Designing a minibinder against a protein phosphatase from Actinomycetota

The target is a protein phosphatase from Actinomycetota: MARSDPNAWTPGELRLTWVAGERLAVSNLPPRRSLTWLAGQGVTHVVNCRAMVQTWVTRDLVAERAVFGRSRVAHAPMWDLGRPQSPRLWRSAVRFAVLALDDPDAAVLVHCQQGRRRSILVTYAVLRMRGHSAEAASRLIADSRAEAQLVPAYLTSVERWLARTVTS

The starting binder is: MSELTSEQMDEIIKELKSYVENIDSMSPEDKKKKTKSIEELMEKHRKASGADSDEVEMMAQQLKMFLENASSSKELKKFLN

The predicted pose of the binder on its target:
Amino acid sequence: MARSDPNAWTPGELRLTWVAGERLAVSNLPPRRSLTWLAGQGVTHVVNCRAMVQTWVTRDLVAERAVFGRSRVAHAPMWDLGRPQSPRLWRSAVRFAVLALDDPDAAVLVHCQQGRRRSILVTYAVLRMRGHSAEAASRLIADSRAEAQLVPAYLTSVERWLARTVTS
Amino acid sequence: MSELTSEQMDEIIKELKSYVENIDSMSPEDKKKKTKSIEELMEKHRKASGADSDEVEMMAQQLKMFLENASSSKELKKFLN
């Protein structure tokens, strides 16, 4: 069946990508109707990377919590301005995803609006926390998702957080 | 409770939508008054609910950033998308 290709077309305008070997997926903002389909594909946990005001207006975070359960959805609220991102905005969501992936039956979806920048910050941080070097994490993301952008300010924000976490 | 209620959030969203609908016809002075009013509404709700969590603080900061960085309906669409 067509499902054997993890990057194959999915319902609606959902552009879903699995990071090879990691039970970690990246997408654009899922249409409401795709949320139950995502659960059927094995997604168990969601990290929403859209800013608070964005989620207030479109109610996507509410819809995700209704489908997956409140304990299975984390929020890393970020504006997509290309500037450094304070770890306060995303660190708990990264830890949530890393902890979820300790369960071999769990799979985590990370998304923002386009699945190109903010969700890549979180995905990168998760891979780093799971033992990948900076180079390996970057390569996995770039090889898995052609539209991913490794925004230098975002990756630097993650590296600074990792350095402080080790020394403190 | 450490969170704003659904009703408190809806009130802020109503004011934001009103601002977006009218922003292109507002003077700089009227924009300043409206954004201050919205920030005061957020603070009123934070105090009334006793909400003091990192999440509520982050919501307030995100709202302030939105209001500071938008001056037209086109710019507001960038932040809402």
């Amino acid at each position: 069946m067509a499902r054997s290709d993890p990057n194959a077309w999915t319902p609606g305008e959902l552009r879903l990508t699995w990071v090879a070997g990691e039970r970690l997926a990246v997408s654009n903002l899922p249409p409401r109707r795709s949320l139950t389909w995502l659960a059927g594909q094995g997604v168990t946990h969601v990290v929403n990377c859209r800013a608070m005001v964005q989620t207030w207006v479109t109610r996507d975070l509410v819809a995700e919590r209704a489908v997956f359960g409140r304990s299975r959805v984390a929020h890393a609220p970020m504006w997509d301005l290309g500037r450094p991102q304070s770890p306060r905005l995303w660190r708990s969501a990264v830890r949530f995803a890393v902890l979820a992936l300790d369960d071999p039956d769990a799979a985590v979806l990370v998304h923002c609006q386009q699945g190109r920048r903010r969700s890549i910050l979180v995905t990168y941080a998760v891979l780093r926390m799971r033992g990948h070097s900076a180079e390996a994490a970057s390569r996995l993301i770039a090889d898995s998702r052609a539209e991913a952008q490794l925004v230098p300010a975002y990756l630097t924000s993650v590296e600074r957080w990792l350095a402080r976490t080790v020394t403190s | 409770m450490s969170e704003l209620t659904s009703e408190q959030m809806d009130e802020i969203i109503k004011e934001l939508k009103s601002y977006v609908e009218n922003i292109d016809s507002m003077s700089p002075e009227d924009k300043k008054k409206k954004t201050k009013s919205i920030e005061e509404l957020m603070e009123k709700h934070r105090k009334a609910s006793g909400a003091d969590s990192d999440e509520v603080e982050m919501m307030a900061q995100q709202l302030k950033m939105f209001l500071e960085n938008a001056s037209s309906s086109k710019e507001l669409k960038k932040f809402l998308n």

All structures and binding effects here, however plausible, are computed rather than measured.

1. Binder Ile13, which lies against target Trp56, goes to Lys, and Glu57, which grazes target Arg88, to Ala. This binder is predicted to stick about as well as the starting design, which stays. Lys13 still meets Trp56, probably through its hydrocarbon stem, and Ala57 has little contact to lose.

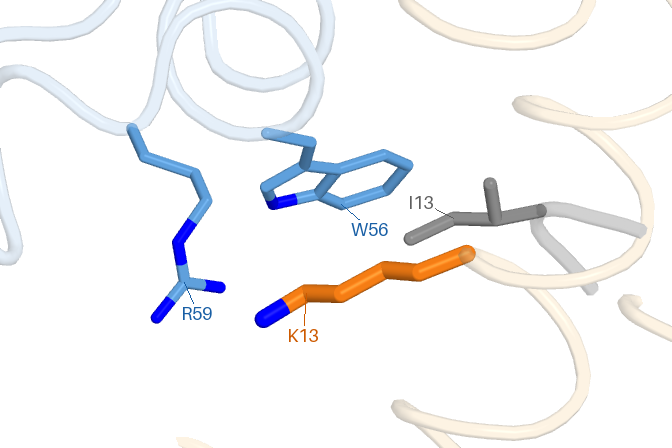
Ile13 to Lys near target Trp56 and Arg59, with the old side chain gray, the new one orange and target residues blue. Throughout, dashed lines are the polar contacts of just the one model drawn; the description keeps to bonds found in a majority of the models.

2. The mutations are Met9 to Ser, Glu55 to Tyr and Gln61 to Glu. Met9 rests on target Trp56, Glu55 brushes target Met52, and Gln61 has no steady partner. On this prediction, binding would be stronger, and all three carry forward. Ser9 hardly reaches Trp56, but Tyr55 covers Met52 and hydrogen-bonds to target His75, while Glu61 forms a salt bridge with target Arg88. Either addition could help.

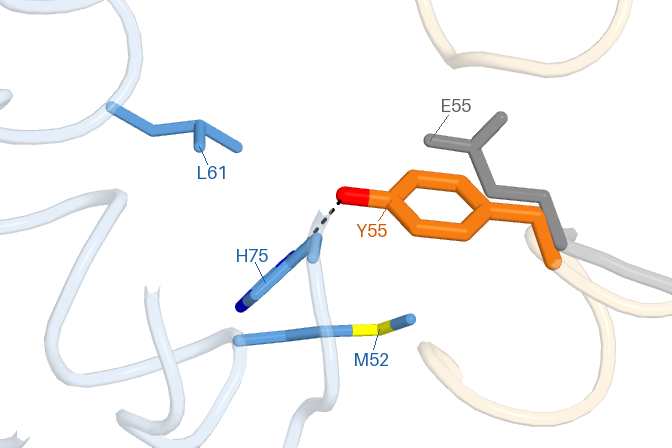
Glu55 to Tyr, with target Met52, Leu61 and His75.

3. Binder Tyr55, the partner of target Met52 and His75, goes back to Glu. Predicted engagement fades relative to the best design so far, so Tyr stays. Glu55 loses the hydrogen bond and scarcely reaches Met52. This lone change suggests that the ring and its hydroxyl suit the spot better than a negative charge.

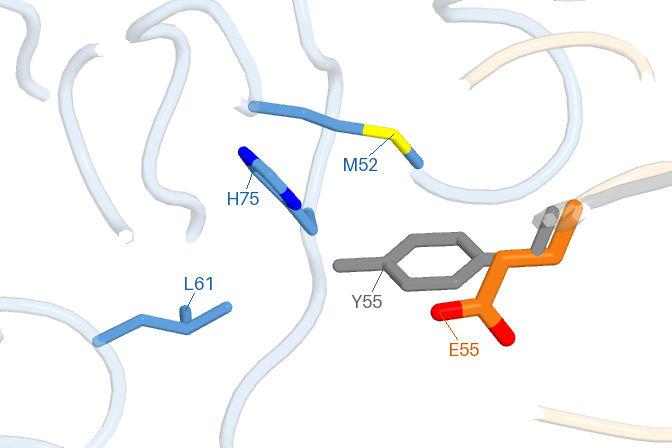
Tyr55 to Glu, with target Met52, Leu61 and His75.

4. Here we have Glu3 to Thr, Ser9 to Tyr and Gln62 to Ile. Glu3 pairs with target Arg65 and Arg70, Ser9 skims target Trp56, and Gln62 hydrogen-bonds to the target backbone at Met52 and Pro77. Bearing these mutations, the binder is predicted to bind far less strongly, and they are dropped. No reliable bound structure emerges. Ile cannot supply Gln's side-chain hydrogen bonds, but the other mutations may also matter.

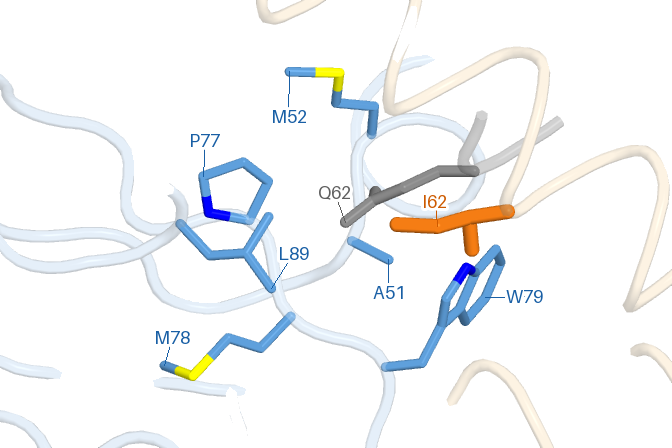
Gln62 to Ile, laid onto the earlier pose, with target Ala51, Met52, Pro77, Met78, Trp79 and Leu89.

5. Binder Met58, nestled against target Met52, Arg88 and Leu89, becomes Ile. The mutation improves predicted affinity and is kept. Ile58 has the same neighbors, so the contacts don't explain the gain; a stiffer hydrophobic side chain may simply fit better.

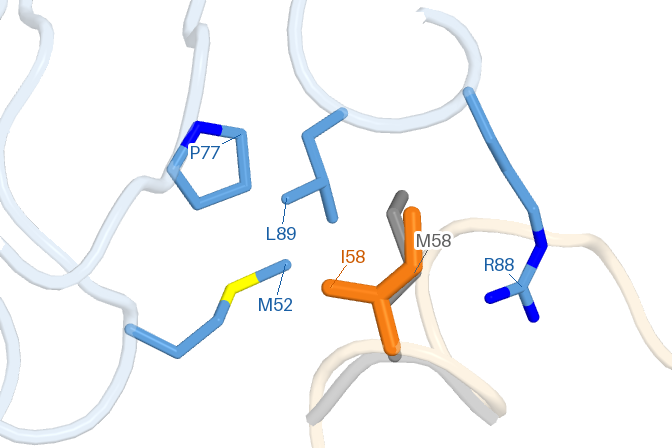
Met58 to Ile, with target Met52, Pro77, Arg88 and Leu89.

6. This design has Asp10 to Asn, Leu16 to Ile and Met59 to Val. Asp10 forms a salt bridge with target Arg59, Leu16 and Met59 touch target Trp56, and Met59 also meets target Met52. The binder is expected to stick worse than the best design so far, and is discarded. Asn10 makes only a hydrogen bond, Ile16 leaves Trp56, and Val59 keeps Met's partners. Two new beta-branched residues might also strain the helices.

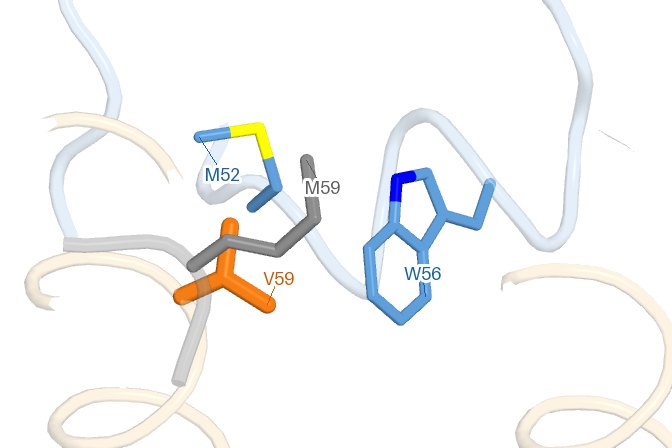
Met59 to Val, with target Met52 and Trp56.

7. Next come Ile13 to Gly and Met65 to Tyr. Ile13 touches target Trp56, and Met65 lies on target Trp79 and Leu81. On this prediction, the pair would strengthen binding, and both are retained. Tyr65 plausibly offers the same partners a broader surface. Gly13 nearly lets go of Trp56, which binder Leu63 now reaches. Neither mutation can take sole credit.

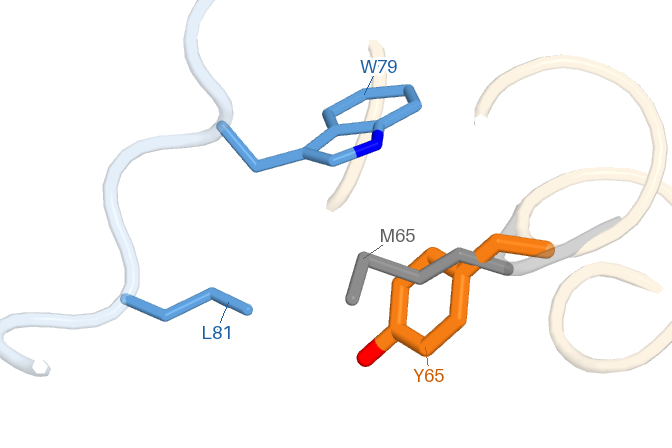
Met65 to Tyr, with target Trp79 and Leu81.

8. Binder Phe79, which leans on target Trp79 and hydrogen-bonds through its backbone to target Gln54, becomes Ala. Predicted engagement remains about steady, and Phe stays for now. Ala79 keeps the backbone bond and nudges against Gln54, so the ring seems dispensable.

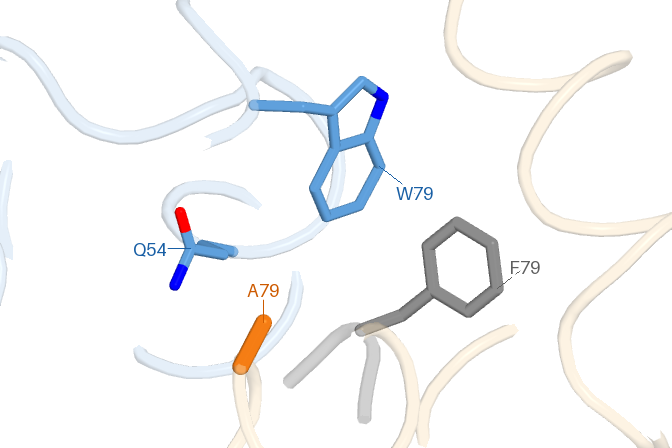
Phe79 to Ala, with target Gln54 and Trp79.

9. The mutations are Met59 to Phe, Tyr65 to Phe and Phe66 to Tyr. On the target, Met59 touches Met52 and Trp56, Tyr65 touches Trp79 and Leu81, and Phe66 touches Val53 and Trp79. So mutated, the binder is predicted to bind less strongly and is set aside. Those contacts persist and Phe59 adds Val53, but salt bridges to target Arg59 and Arg91 disappear. Extra bulk at 59 may disturb the fit, though the hydroxyl changes could contribute.

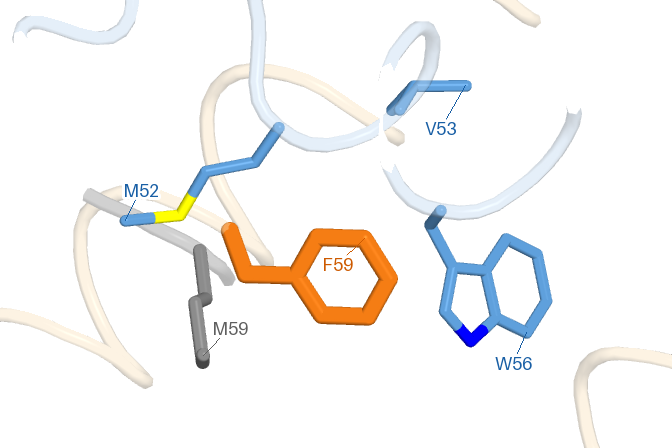
Met59 to Phe, with target Met52, Val53 and Trp56.

10. Binder Glu61, paired with target Arg88, is shortened to Asp. This leaves predicted affinity about as is, and Glu stays. Asp61 hardly reaches Arg88, suggesting that this salt bridge adds little.

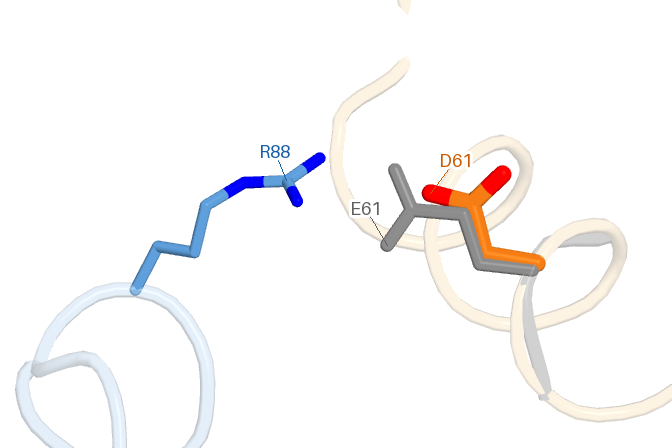
Glu61 to Asp, with target Arg88.

11. This design combines Ile12 to Met, Gly13 to Leu, Tyr55 to Arg and Met59 to Trp. On the target, Ile12 and Met59 contact Trp56, Gly13 grazes it, Tyr55 holds His75, and both Tyr55 and Met59 touch Met52. The binder is modelled to stick far worse than the best design so far, so nothing is kept. Met12 and Leu13 meet Trp56, but Trp59 loses it, and Arg55 makes only glancing contacts. Losing Tyr55 and crowding position 59 are both plausible causes.

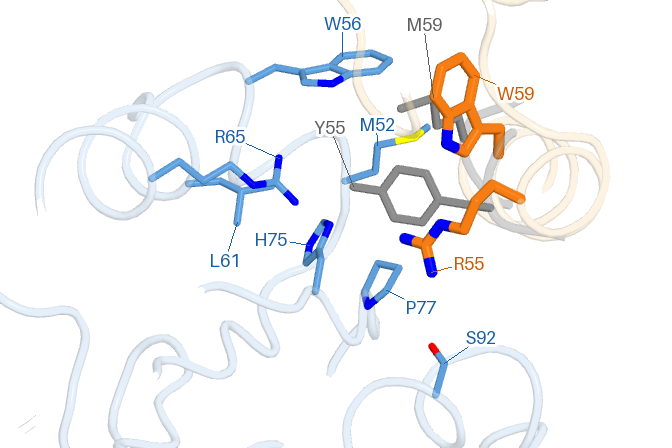
Tyr55 to Arg and Met59 to Trp, with target Met52, Trp56, Leu61, Arg65, His75, Pro77 and Ser92.

12. Binder Met59, lying against target Met52 and Trp56, becomes Gly. On this prediction, binding would be stronger, and Gly carries forward. It makes almost no contact, but binder Ser9, Asp10 and Leu16 now settle against target Trp56, Arg59 and Val57, respectively. Removing the side chain probably lets the first helix seat better, despite Gly's usual cost to helix stability.

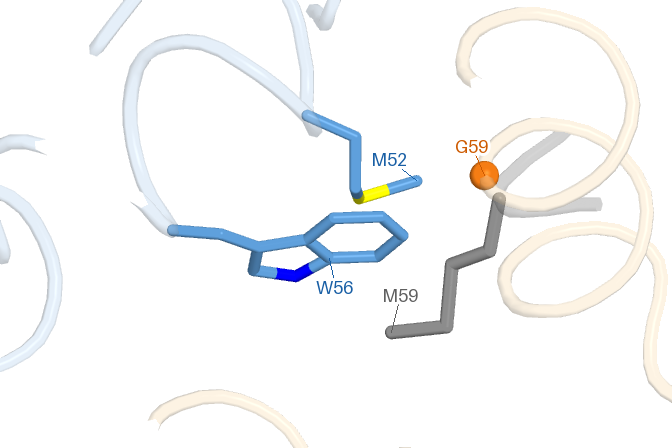
Met59 to Gly, with target Met52 and Trp56.

13. Here we have Ser9 to Tyr, Asp54 to Gln, Gly59 to Val and Phe66 to Gly. On the target, Ser9 touches Trp56, Asp54 pairs with Arg88, Gly59 skims Met52 and Trp56, and Phe66 covers Val53 and Trp79. Predicted engagement fades sharply, and the design is dropped. The binder shifts, with Tyr9 reaching target Met52, Thr55 and Leu61 and Val59 meeting Met52. Gln54 loses the salt bridge and Gly66 gives up the aromatic packing, so several causes are possible.

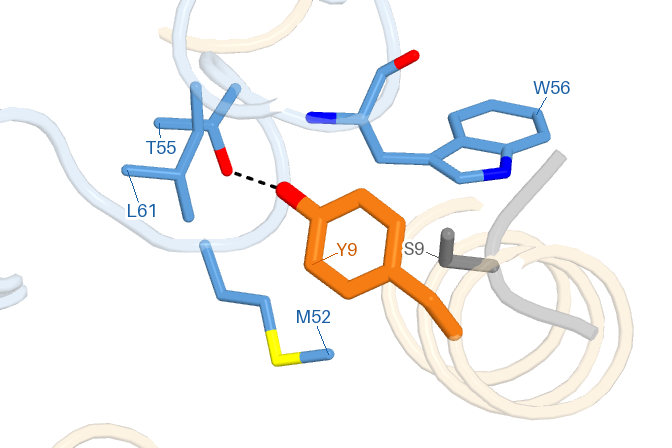
Ser9 to Tyr, with target Met52, Thr55, Trp56 and Leu61.

14. The mutations are Asp10 to Ala, Leu16 to Val, Asp54 to Glu and Phe79 to Ala. Their target partners beforehand are, in order, Arg59, Val57, Arg88, and Gln54 with Trp79. Bearing all four, the binder is predicted to bind more strongly, and they are kept. The longer Glu54 reaches both Arg88 and target Arg91, Val16 adds target Val53, and Ala79 keeps its backbone bond. Ala10 gives up a salt bridge, but binder Ser6 and Ser9 now hydrogen-bond to Arg59. The gain may be shared.

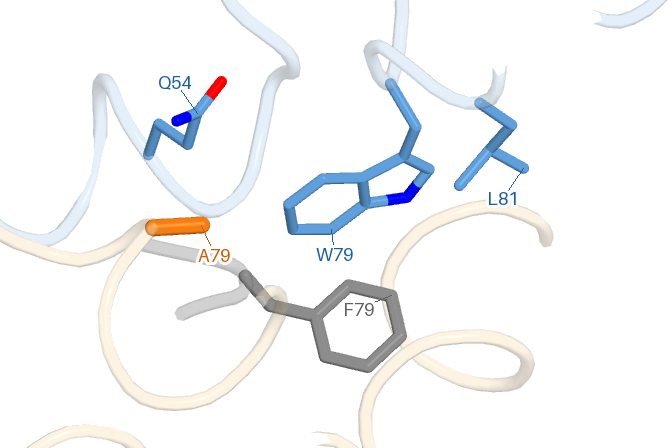
Phe79 to Ala, with target Gln54, Trp79 and Leu81.

15. Binder Glu57, which just brushes target Arg88, becomes Gln. Predicted affinity is essentially unchanged, and Glu stays. Gln57 is equally peripheral, so charge here probably matters little.

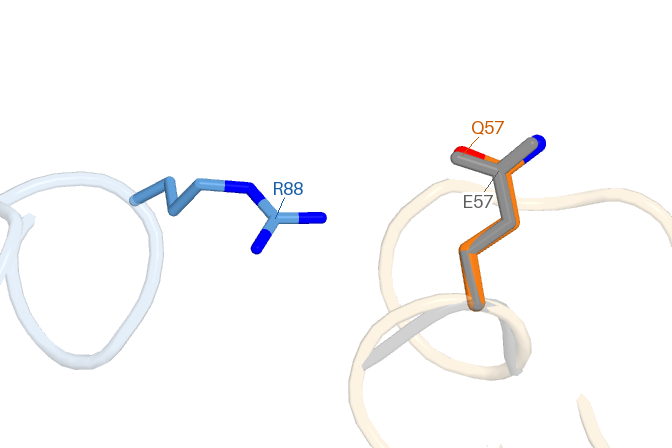
Glu57 to Gln, with target Arg88.

16. Binder Lys17, resting on target Val57, becomes Leu. The binder is expected to stick about as well as the best design so far, which stands. Leu17 also touches Val57, apparently doing what Lys's hydrocarbon stem already does.

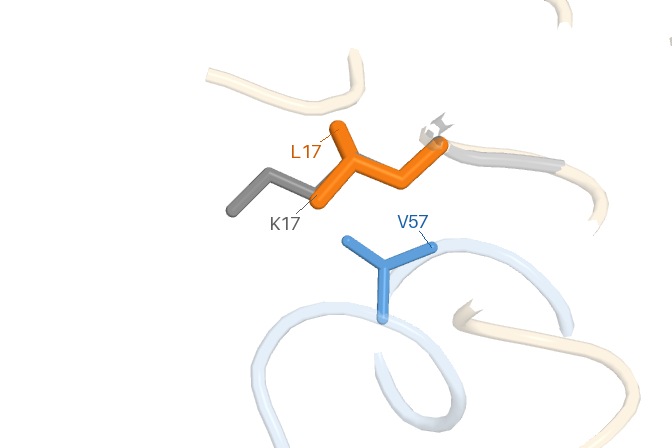
Lys17 to Leu, with target Val57.

17. This design pairs Leu4 to Tyr with Lys17 to Leu; the old residues touch target Trp56 and Val57, respectively. On this prediction, binding would be far weaker, and neither is kept. Both contacts survive, but the binder shifts and its Ser6 and Ser9 lose their hydrogen bonds to target Arg59. Since Leu17 alone is neutral, the larger Tyr4 is the likely cause.

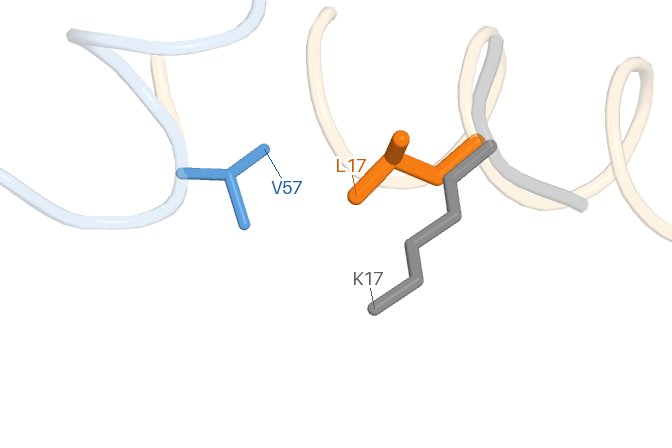
Lys17 to Leu beside target Val57, with the old binder laid onto the new pose.

18. The mutations are Leu4 to Met, Leu63 to Thr and Asn81 to Gln. Both leucines touch target Trp56, Leu63 also meets target Val53, and Asn81's backbone hydrogen-bonds to target Arg50. Predicted engagement fades greatly, and the design is discarded. Met4 keeps Trp56, but Thr63 hardly reaches its partners and Gln81 loses Arg50. A small polar residue at 63 plausibly suits this greasy patch poorly, though it is not tested alone.

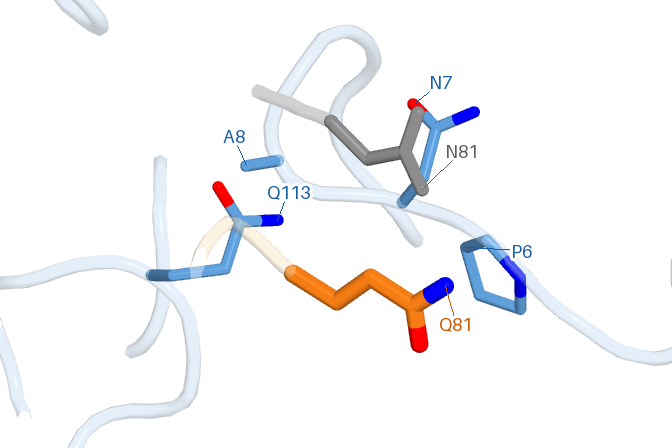
Asn81 to Gln, with target Pro6, Asn7, Ala8 and Gln113 and the old binder laid onto the new pose.

The best overall is design 14, predicted to bind far better than the start: MSELTSEQSAEIGKEVKSYVENIDSMSPEDKKKKTKSIEELMEKHRKASGADSEYVEIGAEQLKYFLENASSSKELKKALN

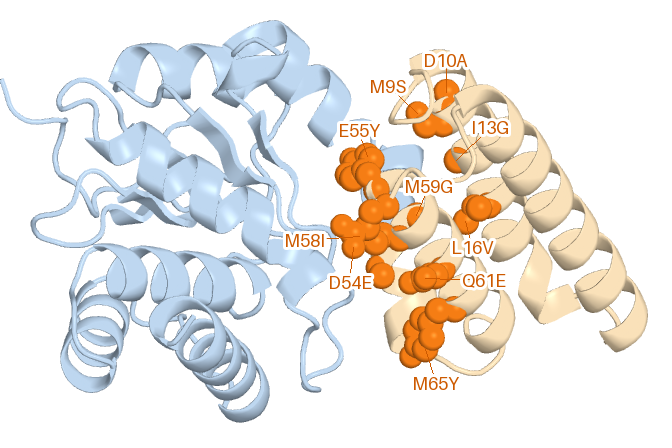
The final complex, with the target pale blue, the binder pale orange and side chains that differ from the start as orange spheres.

The predictions favor covering the target's exposed hydrophobic residues without crowding them. On the binder, the clearest preferences are Tyr55 against target Met52 and His75, Ile58 against target Met52 and Leu89, and Gly rather than Met at 59. The best design also has aromatics at binder 65 and 66 on target Trp79, and aliphatic residues at binder 4, 12, 16 and 63 around target Val53, Trp56 and Val57.

Its polar contacts include binder Gln62 to the target backbone, Ser6 and Ser9 to target Arg59, Glu3 to target Arg65 and Arg70, and Glu54 to target Arg88 and Arg91, though none is tested alone. Binder positions 17, 57, 61 and 79 tolerate the substitutions tried.

The predictions argue against Glu at binder 55 and Tyr at 4. Less certainly, since these changes come in groups, they disfavor bulk at 9 or 59, Arg at 55, and giving up Gln62, Leu63 or the ring at 66.